# Substitutions in a minibinder against a CBS domain-containing protein

The target was a CBS domain-containing protein from Myxococcota; the sequence may represent one domain of it.

Target sequence: MLPRMSAKLPTLAGTMTPFPYSIPPGATLHEARKTMQEHGIHHLPVQRGDAILGMVATEDLLAAEARGDDFGSTSVAQVYVSDPYVVDLHAPLVGVVREIGRRRIDSAVVTREGKLAGIVTTTDICEAFADFLQEVAQPPPPGGSAA

Starting 94-residue minibinder: SELREKLRRYRRLMREAYDRLEATDDPRERRAYIRQYVEAGGPYYDLFVELAFADDDDDDDDELWEEAKRGLAPAGPRYRAFRRLAEAEEARAR

Backbone model:
Amino acid sequence: MLPRMSAKLPTLAGTMTPFPYSIPPGATLHEARKTMQEHGIHHLPVQRGDAILGMVATEDLLAAEARGDDFGSTSVAQVYVSDPYVVDLHAPLVGVVREIGRRRIDSAVVTREGKLAGIVTTTDICEAFADFLQEVAQPPPPGGSAA
Amino acid sequence: SELREKLRRYRRLMREAYDRLEATDDPRERRAYIRQYVEAGGPYYDLFVELAFADDDDDDDDELWEEAKRGLAPAGPRYRAFRRLAEAEEARAR
């Protein structure tokens, strides 16, 4: 079955989670874990002011715990990933999805004019894809013009 | 502009639904207000995306973006969580 030609393709801005929680590099691992747990999230952009420094994720906290790091005294600066994938919100979603796959990562930081605008995760991408598939699977609305 | 008026209207509906949700412990009312939040949130995000891609670079668009940023933070993660809850409820009802 061919997809509906009128179905809107997902955009990065429409797929991302806008205005995510973030964390300063001086915060403790305890604070990072607490923020993730309280809000049911797994990724935190690391910022100092408007500067995006990196990303800390649940897997980074699990690795730190396995090393025996003291979460009350170890800072986010000691564990965050300093080269996150950063993209402008106008970037085509297809390029972002391919790069996430190529890099074998699960998130990207999304910016507008260099400032944090959102985060896009593999969960976000899956949800956007499911929405798209559901839309293209629906019958076209009645009102067939002779075009 | 009409986009600004629609954006403000949907944001107001989201805020009202959230306030009502926080004011009740009744599970049926909470589910209804979560649905109302998601019903306004979907169009809000669609309009917000349209604004982000608008080919207008005047200062009013930057101010609206910053106003929407203040109104959405931390509403982005909240909308996603509530949408998942609403979808799970819909699946059980089938």

The target site included a stretch from T11 to Y21, loop residues L89 and H90, strand residues R112 and A117, and a helix bearing D124, E127 and D131. All structures and outcomes were computational predictions, untested by experiment. Each trial was compared with the parent sequence, the best design up to that point. Substitutions always refer to the binder.

## Trial 1: K69I/R83S/E87F

K69I/R83S/E87F severely compromised predicted affinity and was discarded. In the parent, K69 lay against target F19, R83 formed a salt bridge with target D131, and E87 sat near that same acid. The variant could not be placed reliably on the target, and no single substitution could be blamed.

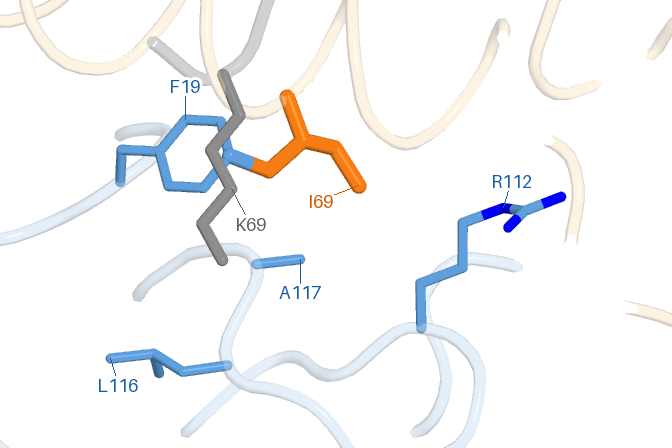
K69I near target F19, R112, L116 and A117, with the old side chain gray, the new one orange and target residues blue. The close-ups each come from a single predicted structure, whose polar contacts are dashed; some don't hold up in repeat predictions, and the text doesn't count them.

## Trial 2: E87R

When E87R was introduced, the predicted verdict was improvement, and it entered the parent sequence. On helix 4, arginine replaced a like-charge pairing with a salt bridge to target D131, while binder R83 switched from D131 to target E127. Better charge matching along this acidic helix probably explained the gain.

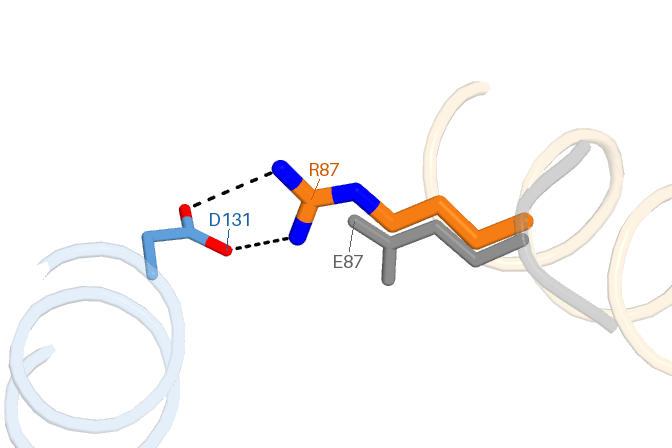
E87R beside target D131.

## Trial 3: A68F

With A68F applied, modelled binding was greatly reduced, and alanine was kept. Both side chains contacted target F19 from helix 3, so the contacts alone offered no explanation. The ring may have been too bulky for the space.

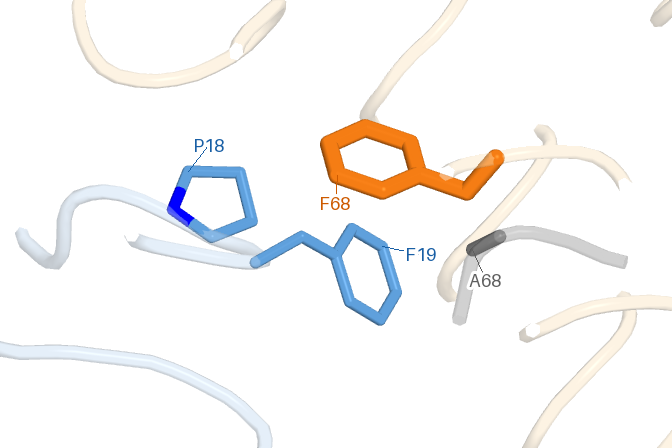
A68F with target P18 and F19.

## Trial 4: F53E

The binding outlook for F53E was computed to be neutral, and the parent was retained. On helix 2, phenylalanine rested against target T11, A13 and H90. Glutamate contacted only T11 but hydrogen-bonded to it, perhaps offsetting the lost packing.

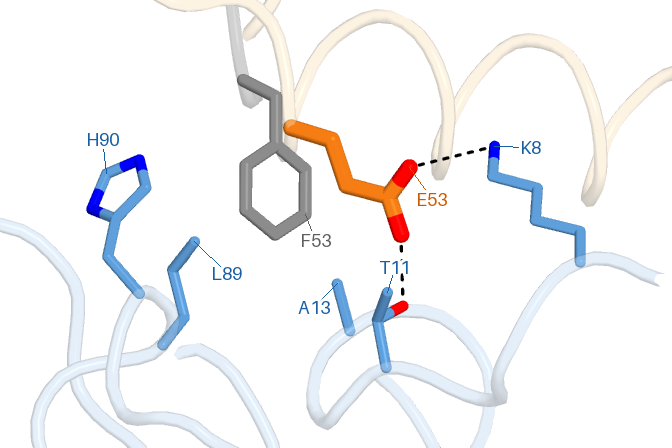
F53E among target T11, A13, L89 and H90.

## Trial 5: D61L

D61L boosted predicted affinity and was carried forward. The helix 3 aspartate had only grazed target R112, whereas leucine packed against it. Arginine has a hydrocarbon stem, and nonpolar contact apparently served better here than an opposite charge that formed no salt bridge.

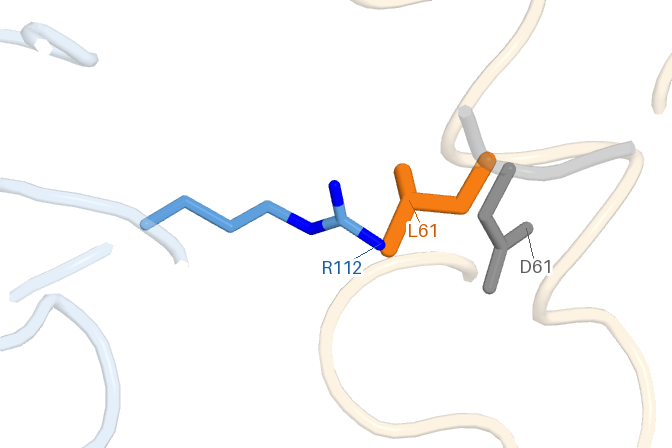
D61L beside target R112.

## Trial 6: A73V

Introducing A73V led to a predicted impairment, and it was dropped. Neither loop residue touched the target consistently, suggesting an indirect effect. Packing on target F19 passed from binder Y45 to K69, and packing on target Y21 from binder A75 to P74. The branched side chain may have reshaped the loop.

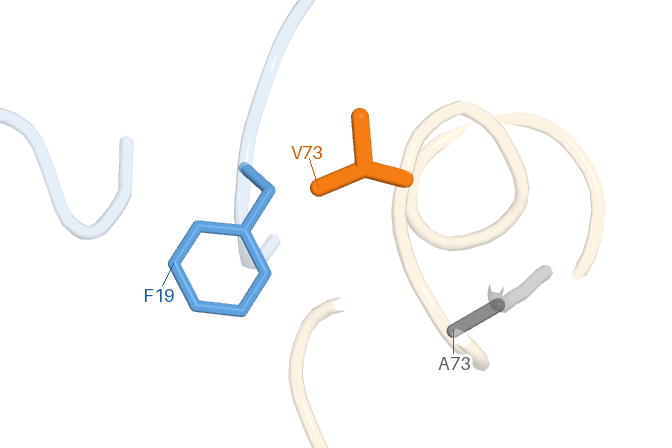
A73V near target F19, with the old binder superimposed on the new pose.

## Trial 7: W65F

With W65F applied, binding was predicted to fall sharply, and the parent stood. On helix 3, tryptophan contacted target F19, L89, R112 and A117; the smaller ring kept all but L89. Binder Y45 also lost target F19, and binder A75 lost target Y21. These shifts may have contributed but did not clearly account for so large a drop.

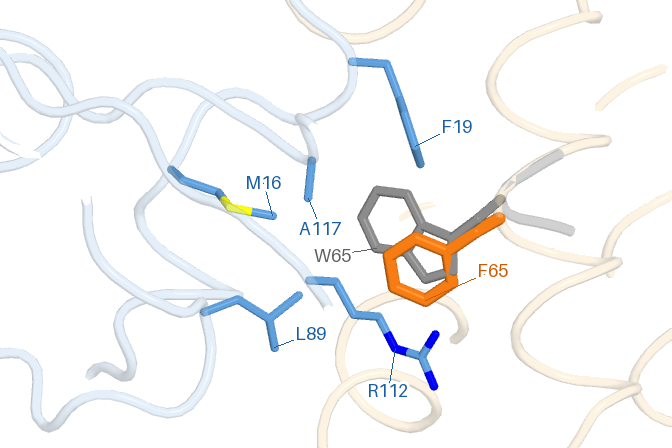
W65F among target F19, L89, R112 and A117.

## Trial 8: R80L

The computed outlook for R80L was negative, and it was not adopted. In the parent, this helix 4 arginine hydrogen-bonded to the backbone of target T15 and M16, lay against T17 and formed a salt bridge with D124. Leucine preserved only the T17 contact, and packing around target F19 and R112 also shifted. Losing the polar interactions was the likely cost.

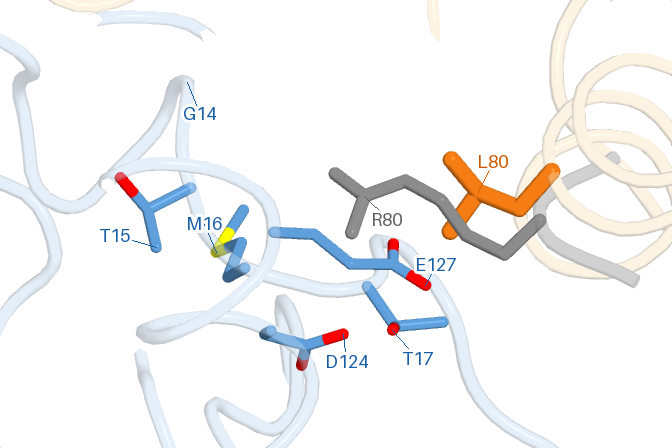
R80L with target T15, M16, T17 and D124.

## Trial 9: G76A

G76A compromised predicted affinity, so glycine remained. Its backbone had hydrogen-bonded to that of target P18, whereas alanine merely packed there. Binder Y45, L61 and W65 also lost contacts with target F19, R112 and A117, respectively. The added methyl group may have prevented the close approach of the backbones.

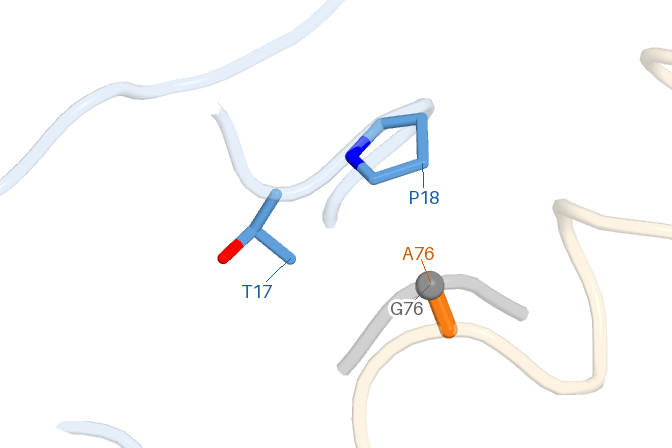
G76A beside target T17 and P18.

## Trial 10: Y45F/A52P/D62N

When Y45F/A52P/D62N was introduced, the predicted verdict was severe impairment, and the set was rejected. Y45 had contacted target P18 and F19, the A52 backbone had hydrogen-bonded to target H90, and D62 had formed a salt bridge with target R112. No dependable binding pose emerged. Proline could have distorted helix 2, and asparagine removed a charge, but their effects were not separated.

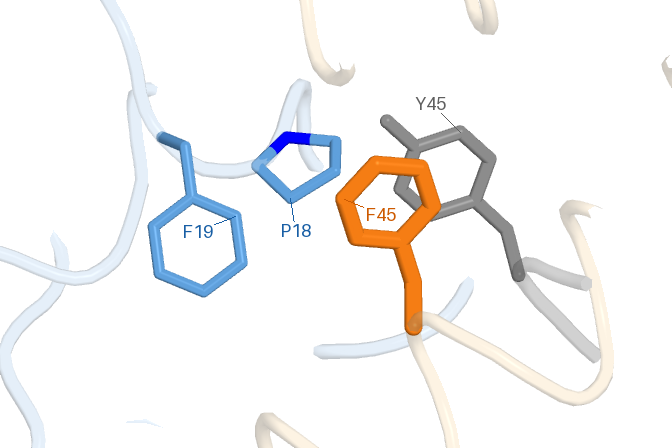
Y45F beside target P18 and F19.

## Trial 11: R80N

With R80N applied, modelled binding was reduced, and arginine stayed. Asparagine hydrogen-bonded to target T17 but lost the bonds to the T15 and M16 backbone and the D124 salt bridge. Together with R80L, this suggested that the position needed length and positive charge, beyond polarity alone.

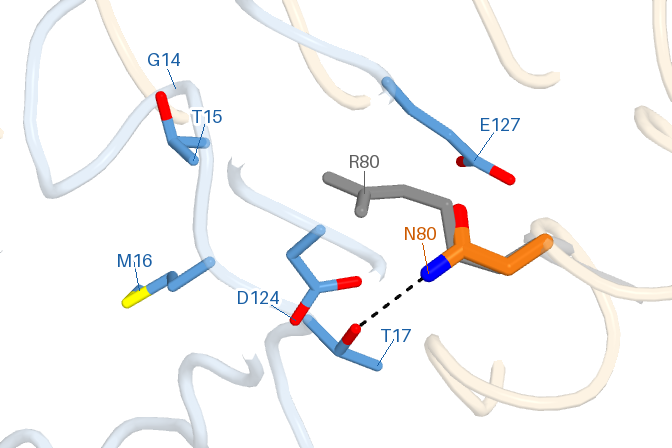
R80N with target T15, M16, T17 and D124.

## Trial 12: E66D

The predicted outlook for E66D was neutral, leaving the parent unchanged. The helix 3 glutamate only brushed target K115, and the shorter aspartate had no persistent partner. So marginal a contact probably contributed little.

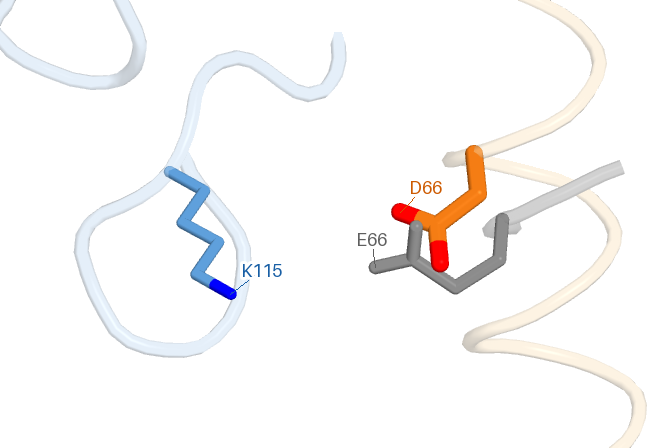
E66D near target K115.

## Trial 13: R87K

R87K lowered predicted affinity and was discarded. Lysine scarcely reached target D131, with which arginine had formed a salt bridge, and binder R83 moved back from target E127 to D131. Positive charge alone seemed insufficient; arginine's longer reach and broad guanidinium group probably mattered.

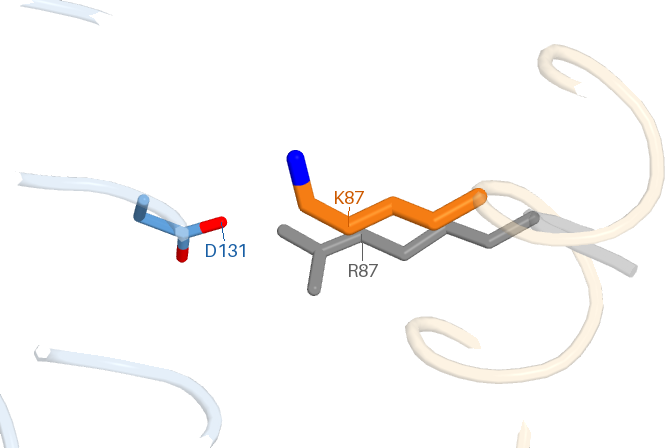
R87K beside target D131.

## Trial 14: W65F/R80K

Introducing W65F/R80K brought a large predicted improvement, and both substitutions entered the parent sequence. F65 again contacted target F19, R112 and A117 but not L89. K80 kept arginine's interactions with target T15, M16, T17 and D124.

W65F alone had fared much worse in the same parent, so lysine made the difference in the presence of F65, although R80K was not tested alone. The packing of binder Y45 and A75 survived this time, but the contacts at the substituted positions did not explain the reversal.

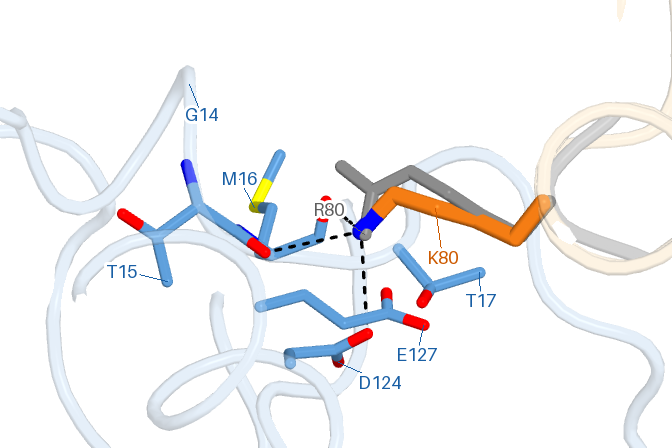
R80K with target T15, M16, T17 and D124.

## Trial 15: A75S

With A75S applied, binding was predicted to be maintained, and alanine was retained. In the loop before helix 4, alanine packed against target Y21, whereas serine hydrogen-bonded to it. Tyrosine offers both a ring and a hydroxyl group, and the two interactions appeared interchangeable.

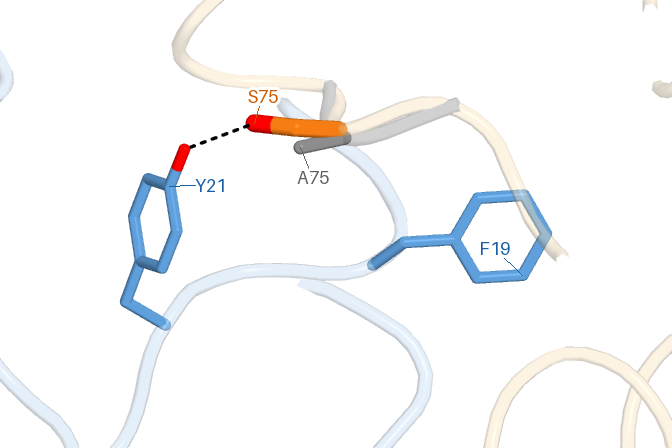
A75S near target F19 and Y21.

## Trial 16: A52V/P77A/A81R

The computed outlook for A52V/P77A/A81R was positive, and the set was carried forward. V52 kept the backbone hydrogen bond to target H90 and added packing against A13, L89 and H90. A77 retained target Y21 but gave up proline's contacts with T17 and P20. R81 reached the backbone of target H39, whereas alanine had lacked a stable partner.

Elsewhere, binder Y44 gained target F19 and binder F53 lost target A13. The new contacts plausibly outweighed the losses, but no substitution could be credited individually.

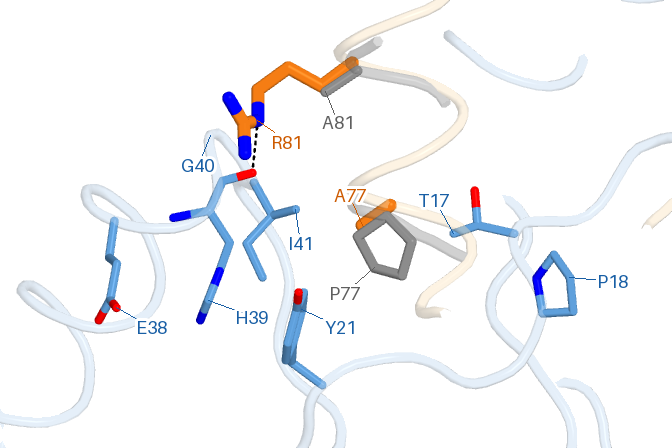
P77A/A81R with target T17, Y21 and H39.

## Trial 17: D58E/L64A/R83D

D58E/L64A/R83D severely compromised predicted affinity and was rejected. E58 formed a salt bridge with target R112, which aspartate had hardly reached. However, A64 lost leucine's packing on target F19, and D83 lost arginine's salt bridge with target E127. Contacts of binder F48, V52 and A73 also thinned. Reduced packing and an acid near the target's acidic helix may both have contributed.

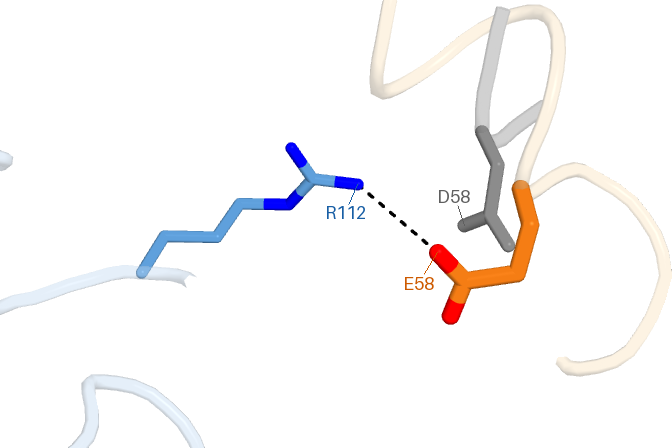
D58E beside target R112.

## Final design and target preferences

The best design came from trial 16 and carried A52V/D61L/W65F/P77A/R80K/A81R/E87R. It was predicted to bind far better than the starting design, with a confidently modelled interface.

Final sequence: SELREKLRRYRRLMREAYDRLEATDDPRERRAYIRQYVEAGGPYYDLFVELVFADDDDDDLDELFEEAKRGLAPAGARYKRFRRLARAEEARAR

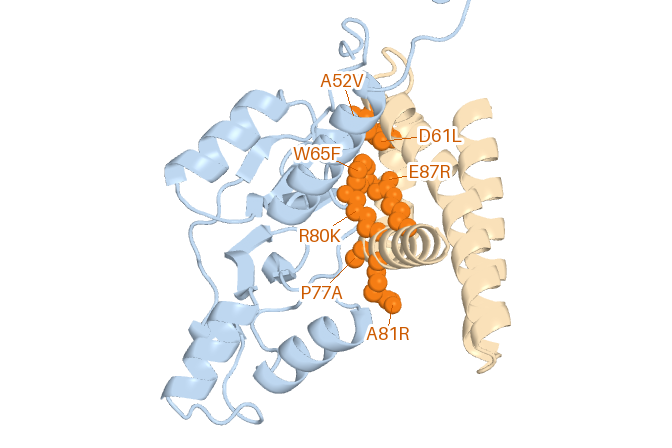
The final complex, with the target pale blue, the binder pale orange and side chains differing from the start as orange spheres.

The predictions favored a largely nonpolar cradle around target P18 and F19, formed by binder Y44, Y45, F48, L64, F65, A68 and A73. Small residues were preferred at 68 and 73, as was glycine at 76 for backbone pairing with target P18. Target R112 suited leucine at binder position 61, alongside the D62 salt bridge. Binder V52 and R81, favored only as part of a set, extended the interface around target H90 and H39.

Along the target's acidic helix, the predictions favored long, basic binder residues: K80 for D124 and the T15 and M16 backbone, R83 and R84 for E127, and arginine specifically at 87 for D131. Binder positions 53, 66 and 75 tolerated the substitutions tried. The changes to avoid were added bulk at 68, 73 or 76, an uncharged residue at 80, an acid facing target D131, and phenylalanine at 65 without the accompanying lysine at 80.